Engineer: The target is the SbsA Ig-like domain-containing protein from Chloroflexota bacterium.

Target sequence: MLLGHGPTVLSFDVVPTAPGYQVRVKFDADLRPETVTTDTIKVRDSDGKLVISQIAFDPDNHTATLTLTLRPGSTYQLVVTTGVTDVNGVTMADEYHASLVISG

Starting binder, a minibinder: MSRDRLRVKIEDRNGNPLRTRFDGDVLKLYNAAGTQVGMAEAPDDEELERLLAESGIYRVIPR

The two are predicted to dock like this:
Amino acid sequence: MLLGHGPTVLSFDVVPTAPGYQVRVKFDADLRPETVTTDTIKVRDSDGKLVISQIAFDPDNHTATLTLTLRPGSTYQLVVTTGVTDVNGVTMADEYHASLVISG
Amino acid sequence: MSRDRLRVKIEDRNGNPLRTRFDGDVLKLYNAAGTQVGMAEAPDDEELERLLAESGIYRVIPR
């Protein structure tokens, strides 16, 4: 068992919702809820500007959900920073980056 | 220009008040427990208020 290597992102998805979109990020471990914030999980547009967002965390499913307005036909970058920390106090080893391509 | 405050109050979609703090051009939004649950970035306060109001994820209430 490799205790202490920190949480990792298992998957994410992007779901159209009212009023916009949700980006749901699932982790492989129990996280400290106070480390799941819009500072540690965020989305940037193609100019590098932060996209307005709200975050909620479901500890039972290890899932952080960002609610945000994304423009169809645009590309964004999901960033999960090393500030995300498991219940043992171990942070992510590396930042997680993914492109979010929003269909038009 | 601004006196460190928006001319509006911000609530989440459930009507809970959110506290605001600026960090450079980024508005950070905190719930009652002190957790940062939201953010918005805009070049000036007028655009920020417009962005928040048009976002559909925050309620913007004139003071």

Both the complexes and the binding outcomes discussed here are computed from models of target and binder, not measured.

Engineer: The first design makes two swaps in the starting binder, A40R and E41A. How does it compare?

Analyst: It is expected to hurt binding badly, so the starting binder stays the current lead. Both positions are in the binder's fourth strand. A40 rests against target I52, while the E41 side chain hydrogen-bonds to the backbone of target L50. With the swaps, the model finds no reliable placement. A likely reason is that arginine brings bulk and charge to a small, greasy contact, though losing E41 may matter as much.

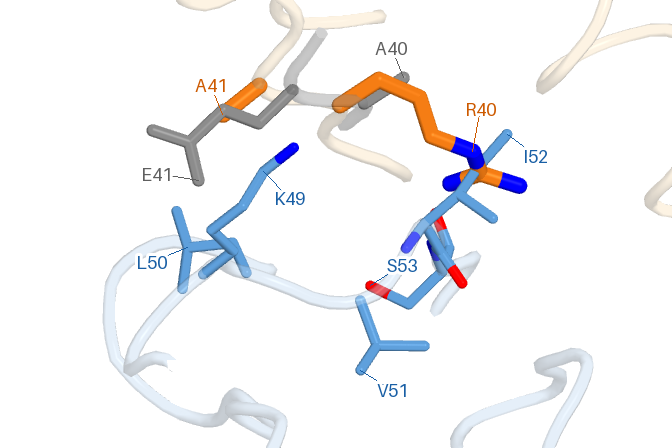
A40R and E41A, laid onto the earlier design's pose, with the old side chains in gray, the new ones in orange and target residues K49, L50, V51, I52 and S53 in blue. Only one of the repeated predictions is pictured each time, with dashes for its possible hydrogen bonds; a bond that most other predictions lack is treated as absent in the text.

Engineer: Next, on the same lead, Q36N and G38H. What happens?

Analyst: This design is predicted to be very harmful, and it is not carried forward. Q36, in a loop, reaches target T37, T38 and D39 and hydrogen-bonds to the last two. G38, just after it in strand 4, hydrogen-bonds to target T38 through its own backbone. Neither set of contacts can be read with confidence afterward. Asparagine is shorter than glutamine, so it may fall short of those partners, but the histidine could equally be at fault.

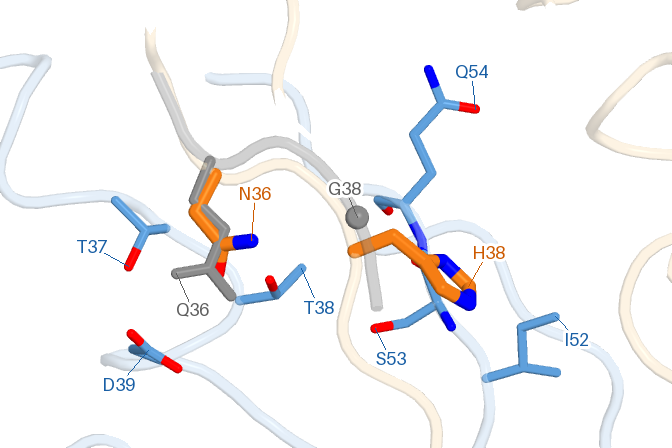
Q36N and G38H, laid onto the earlier design's pose, near target residues T37, T38, D39, I52, S53 and Q54.

Engineer: Then M39Q with G56P, again on the starting binder?

Analyst: Binding is predicted to diminish sharply, and the lead is unchanged. M39, in strand 4, touches target T38, L50 and I52 and pairs backbone to backbone with S53. Q39 keeps that pairing and adds a side-chain hydrogen bond to the backbone of target T38, but loses I52. P56, in a loop, gains contact with target P19, while Q36 loses D39 and S55 loses its hydrogen bond to T69. Glutamine's polarity probably suits the greasy L50 side of this site poorly; the proline's share is unknown.

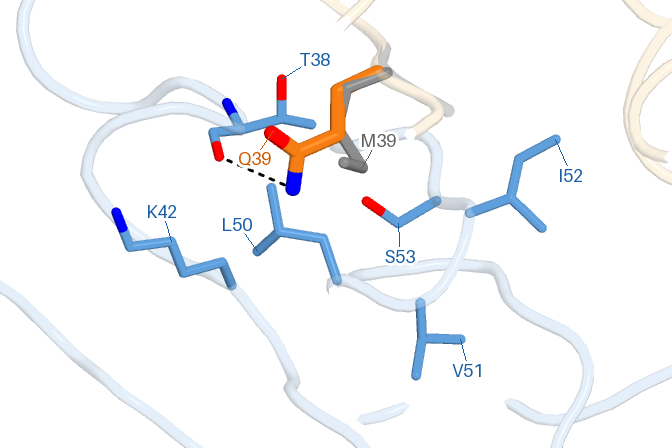
M39Q beside target residues T38, K42, L50, V51, I52 and S53.

Engineer: What about V26H and S55E?

Analyst: A large loss is predicted, so the lead stays put. V26, in strand 3, only grazes target L50. S55, in the helix, sits against target I52, and its backbone hydrogen-bonds to T69. No dependable arrangement survives the swaps. Glutamate is larger than serine and charged, which plausibly makes it a poor neighbor for I52, but the histidine is not cleared.

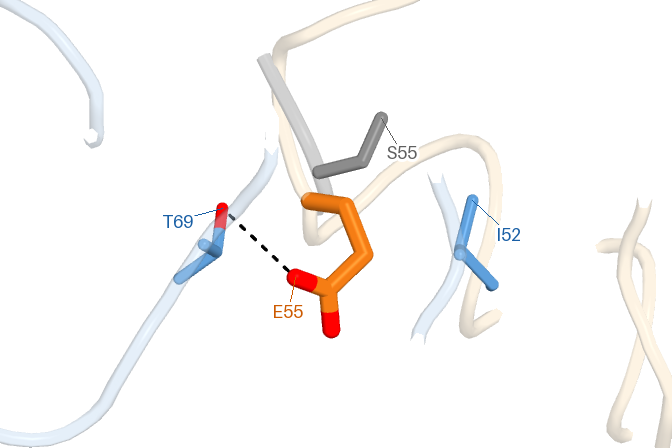
S55E near target residues I52 and T69.

Engineer: And R13V with G38Y?

Analyst: This pair is predicted to be harmless: binding comes out about the same, and the current lead is kept. V13, in a loop, still touches target P19, as R13 does. Y38 trades the glycine's backbone hydrogen bond for side-chain contact with target T38 and I52. Elsewhere, K28 loses its salt bridge with D39 and Q36 loses its hydrogen bonds, while V37 and M39 gain contacts. The new contacts may offset the lost polar ones.

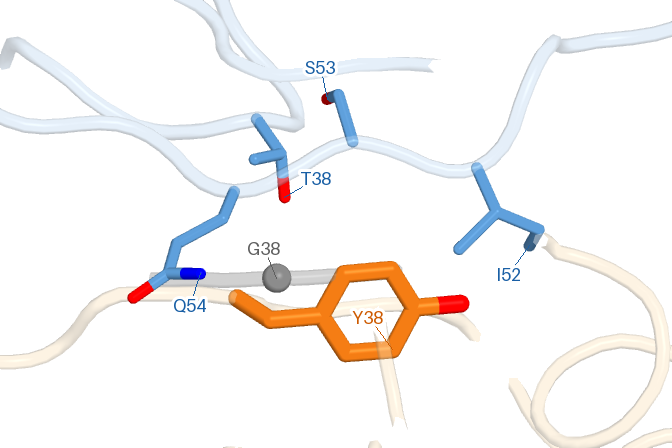
G38Y beside target residues T38, I52, S53 and Q54.

Engineer: Now M39Y and Y58F, still on the starting binder?

Analyst: The design is expected to hurt severely and is dropped. M39 lies over target T38, L50 and I52. Y58, in a loop near the binder's end, covers I52, S53 and Q54, and its side chain hydrogen-bonds to the backbone of S53. Phenylalanine cannot make that bond, yet keeps the ring. Tyrosine's rigid bulk at 39 is one possible cause, but this design alone cannot separate the two swaps.

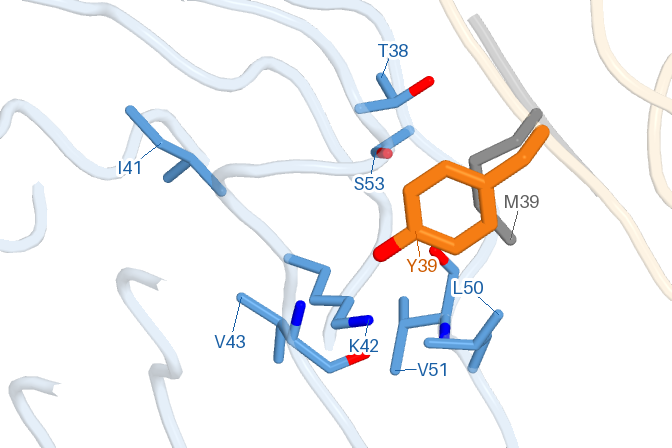
M39Y, laid onto the earlier design's pose, near target residues T38, I41, K42, V43, L50, V51 and S53.

Engineer: How do R13S and L51F fare?

Analyst: They are predicted to be strongly harmful together, leaving the lead as it was. R13 touches target P19, and L51, in the helix, presses on target I52. The model gives no trustworthy position for either replacement. Phenylalanine is larger than leucine and may crowd I52, although the loss of arginine at 13 could contribute.

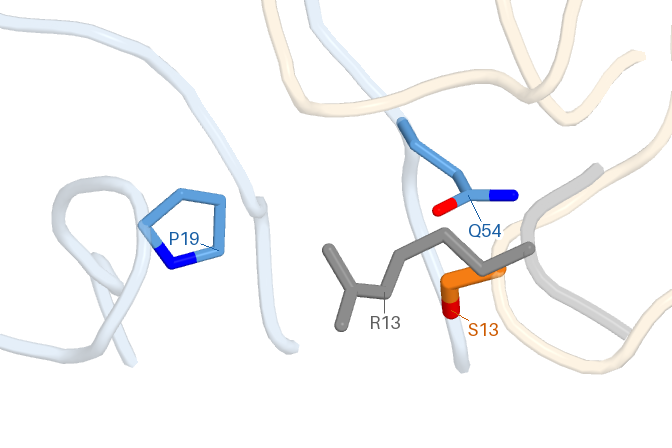
R13S near target residues P19 and Q54.

Engineer: What if V37L is paired with L52P?

Analyst: Expect a heavy loss; the current lead holds. V37, in strand 4, pairs backbone to backbone with target I55, and L52, in the helix, rests on target I52. After the swaps, the interface cannot be placed reliably. Proline tends to disrupt a helix, so P52 is a reasonable suspect, but V37L was not tested apart from it.

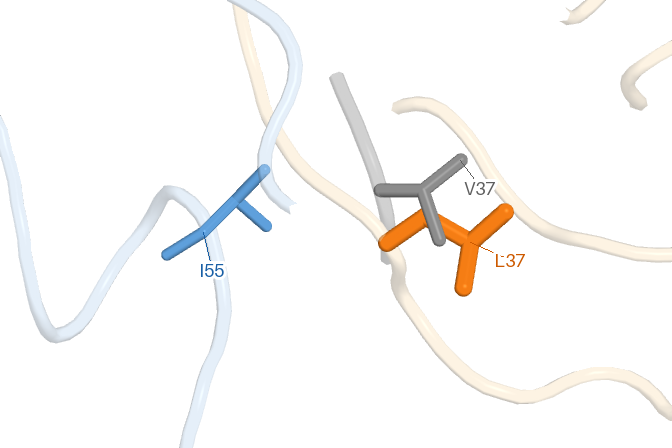
V37L, laid onto the earlier design's pose, beside target residue I55.

Engineer: V37I and G38A look like small changes. What do the predictions say?

Analyst: Binding is predicted to diminish greatly, and neither swap is kept. V37 and G38 both hold the target through backbone hydrogen bonds, to I55 and T38 respectively. The swapped version has no well-defined pose. Each replacement adds only a little greasy bulk, and the contacts do not explain so large a drop.

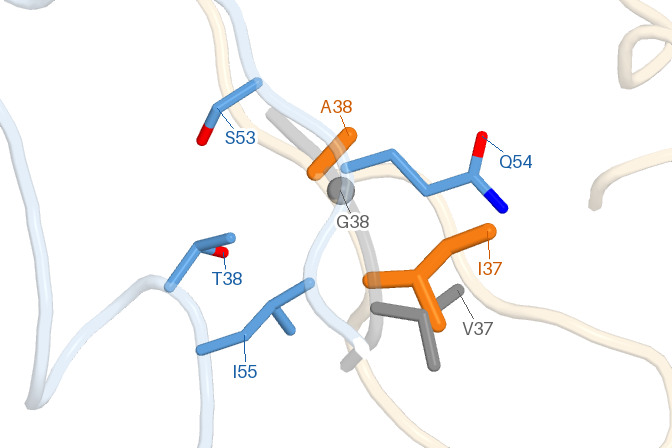
V37I and G38A beside target residues T38, S53, Q54 and I55.

Engineer: Then G38R with M39Y?

Analyst: It is expected to hurt by a wide margin, so the lead does not move. G38 offers its backbone to target T38, and M39 lies over T38, L50 and I52. Once more, the model cannot settle the binder. Y39 has now appeared in two failing pairs with different partners, which suggests that its bulk fits poorly there, though arginine at 38 may add to the trouble.

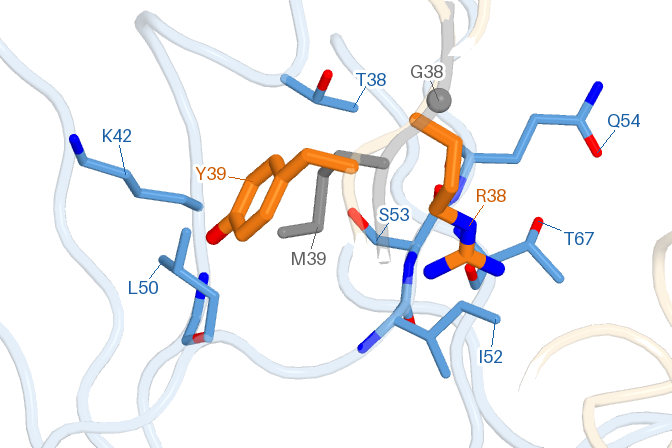
M39Y and G38R, laid onto the earlier design's pose, near target residues T38, K42, V43, L50, I52, S53, Q54 and T67.

Engineer: Does Q36W with E41H do anything for binding?

Analyst: It is predicted to be harmful, and by a lot; the current lead stands. Q36 supplies hydrogen bonds to target T38 and D39, and E41 supplies one to the backbone of L50. No firm contacts can be assigned to W36 or H41. Tryptophan is bulky and mostly greasy, so it probably replaces glutamine badly beside these polar residues, but H41 is an equally open question.

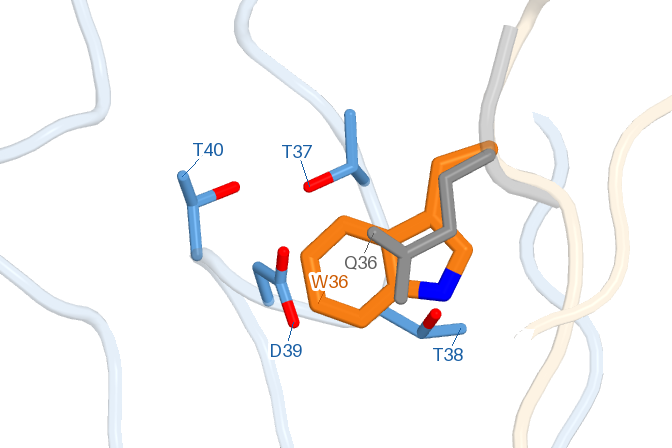
Q36W, laid onto the earlier design's pose, near target residues T37, T38, D39 and T40.

Engineer: What about E41S and L51I?

Analyst: This design is expected to hurt plainly, though less than most before it, and the lead remains. S41 has no lasting contact with the target, so the side-chain hydrogen bond to the backbone of L50 is gone. I51 only brushes target I52, where L51 sits firmly. R13 gains a hydrogen bond to the backbone of target A18. Serine is probably too short to do E41's job, and the weaker I52 contact may add to the loss.

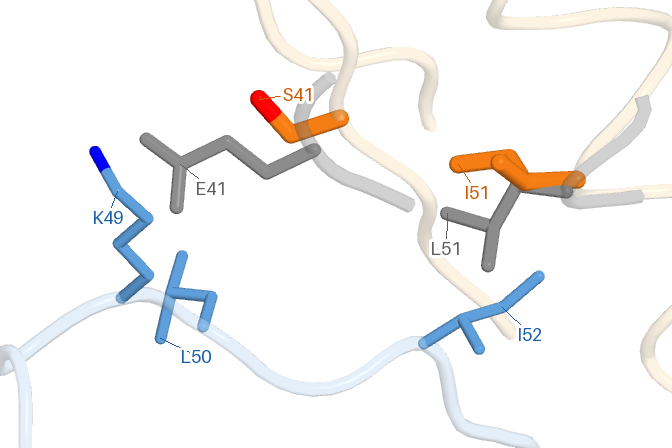
E41S and L51I near target residues K49, L50 and I52.

Engineer: And R13F with E41F?

Analyst: A severe drop is predicted, with nothing carried forward. R13 touches target P19; E41 both touches L50 and hydrogen-bonds to its backbone. The model offers no dependable pose with two phenylalanines. A phenylalanine side chain cannot form E41's hydrogen bond, which may be part of the cost, but F13 came along too.

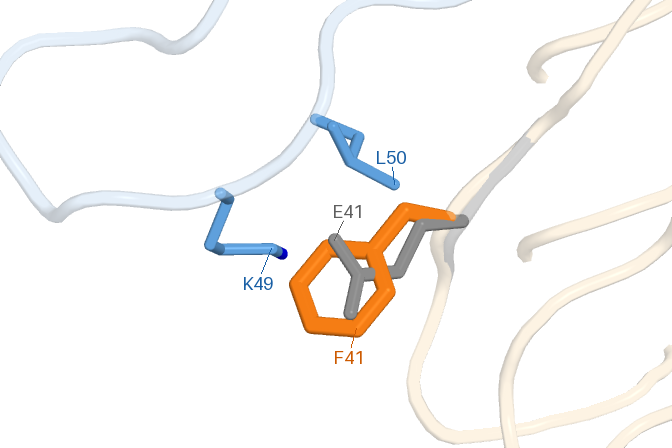
E41F, laid onto the earlier design's pose, beside target residues K49 and L50.

Engineer: Next, T35I and D45N on the starting binder?

Analyst: This one is predicted to boost binding clearly, so both swaps enter the current lead. T35, in a loop, has no steady contact with the target, whereas I35 settles against target E34. Position 45, in the helix, touches nothing on the target before or after. Q36 loses its contacts with D39. The larger, greasier side chain at 35 may help by covering part of E34, but D45N is not ruled out as a contributor.

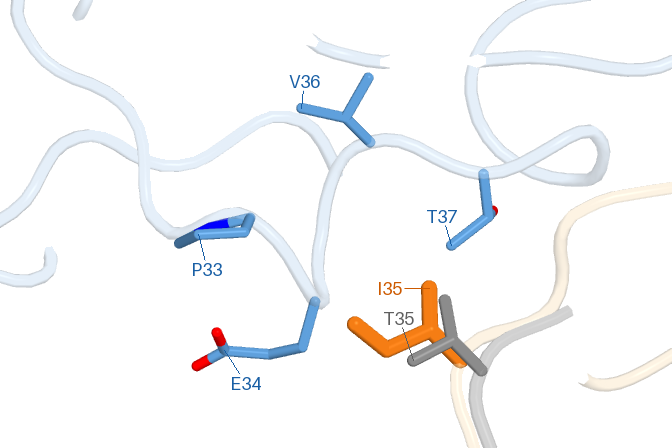
T35I near target residues P33, E34, V36 and T37.

Engineer: Building on that lead, what do M39L and Y58F do?

Analyst: They are expected to help, again plainly, and both are kept. L39 still touches target T38 and L50 and pairs with the backbone of S53, but gives up I52. F58 keeps I52, S53 and Q54 while losing tyrosine's hydrogen bond. Q36 regains contact with D39 and pairs with T38 through its backbone, and E41's backbone bonds to K49. L52 and S55 each lose a contact. Greasy side chains probably suit both places; the share of each swap is unknown.

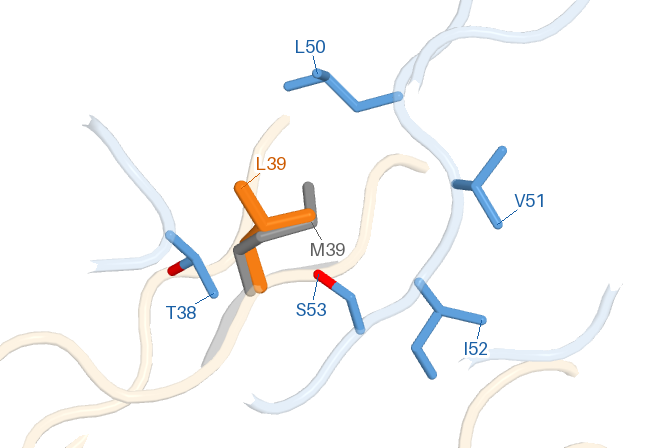
M39L beside target residues T38, L50, V51, I52 and S53.

Engineer: From this new lead, L52Y and F58Q?

Analyst: The pair is predicted to be very harmful and is left out. L52 now only skims target I52, while F58 covers I52, S53 and Q54. The swapped binder has no reliable placement. Glutamine lacks an aromatic ring and is polar, so it likely covers that patch poorly, though Y52 could also interfere.

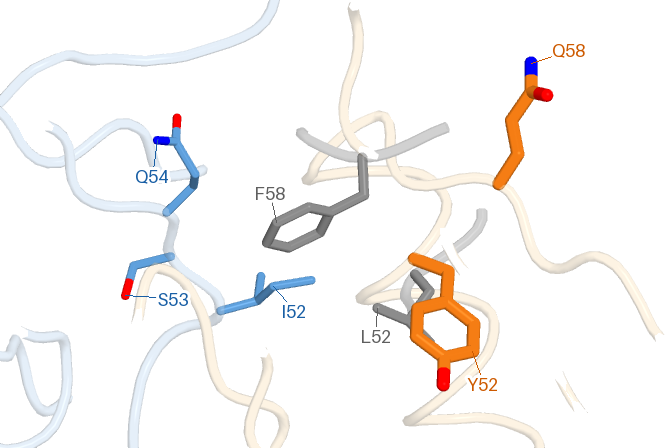
F58Q and L52Y, laid onto the earlier design's pose, near target residues I52, S53 and Q54.

Engineer: How about L51W with L52I?

Analyst: Binding is predicted to diminish steeply, and the lead is unchanged. W51 leaves target I52 and lies against K49 instead, while I52 on the binder makes firmer contact with the target's own I52. Tryptophan may simply be too large for leucine's place, but the contacts alone do not account for the size of the loss.

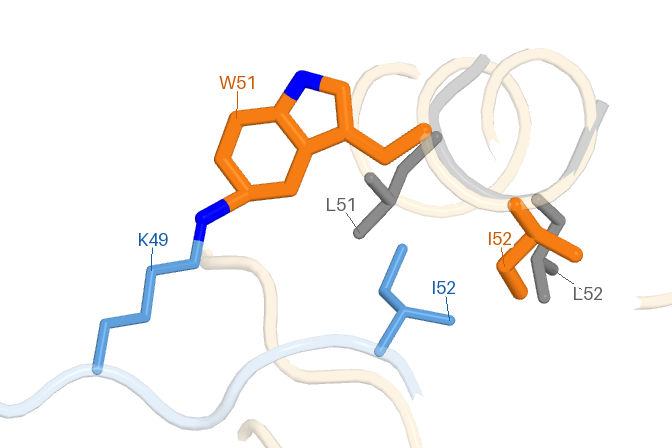
L51W and L52I near target residues K49 and I52.

Engineer: G38Y returns, this time with I57D. What is the outcome?

Analyst: It is expected to hurt badly, so the lead stays. I57, in a loop, touches target I52, S53, Q54, T67 and L68. In the new model the binder sits elsewhere: D57 just grazes target S99, and Y38 rests on S99 too. A negative charge is a poor match for the greasy part of I57's site. Since G38Y was harmless in its earlier pairing, I57D is the likelier cause, without being proven.

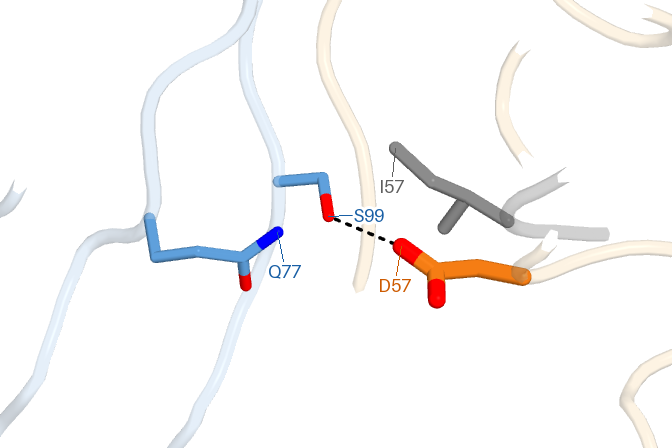
I57D, with the old binder laid onto the new pose, near target residues Q77 and S99.

Engineer: The last design is V37A and L39K. Does it change the lead?

Analyst: No; it is predicted to be strongly harmful. V37 pairs with the backbone of target I55, and L39 does the same with S53 while its side chain covers T38 and L50. Neither replacement has a dependable position. Lysine's charge probably sits badly against L50, though V37A may share the blame.

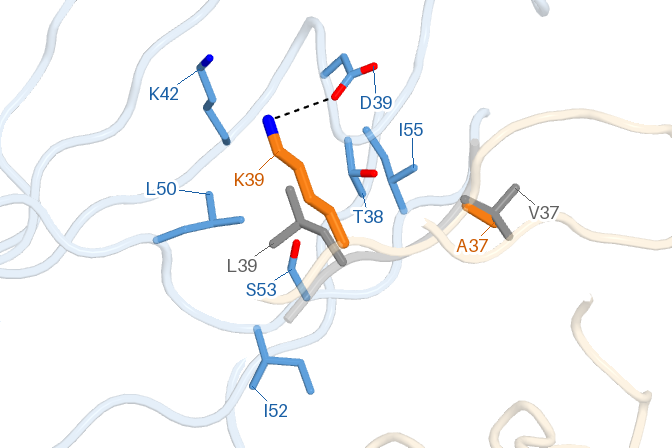
L39K and V37A near target residues T38, D39, K42, L50, I52, S53 and I55.

Engineer: So which design finishes best?

Analyst: The one carrying T35I, D45N, M39L and Y58F, which is predicted to bind far better than the starting binder.

Final binder: MSRDRLRVKIEDRNGNPLRTRFDGDVLKLYNAAGIQVGLAEAPDNEELERLLAESGIFRVIPR

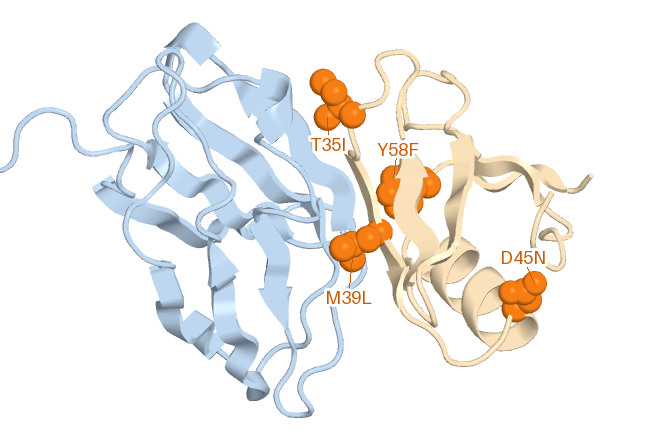
The whole final complex, with the target in pale blue, the binder in pale orange and the side chains that differ from the start as orange spheres.

Engineer: What does this target want from a binder?

Analyst: The predictions favor a greasy center with polar contacts around it. At the center is target I52, covered by the binder's A40, L51, S55, I57 and F58. They favor keeping 40 and 55 small, leucine at 51, and a greasy residue at 57. Position 58 seems to want an aromatic ring: tyrosine and phenylalanine both appear in good designs, and glutamine appears in a failing one. At 39, leucine or methionine suits target T38 and L50, while glutamine, lysine and tyrosine all appear in failing pairs.

Engineer: And around that center?

Analyst: Keep glutamate at 41, where its side chain reaches the backbone of target L50; alanine, histidine, serine and phenylalanine all came with losses. Keep glutamine at 36 for target T38 and D39, and valine at 37, whose backbone pairs with I55. K28 and E47 form salt bridges with target D39 and K49, but neither was varied. Isoleucine at 35 looks favorable against target E34. Position 38 is less clear: tyrosine was harmless once, yet every other pair that changed this glycine lost.

Engineer: What should a designer avoid?

Analyst: Above all, charge or bulk facing target I52 and L50, and swaps that remove E41's or Q36's polar reach. Every design here changed two residues at once, so these are leanings from predictions, and single swaps would be needed to assign credit or blame.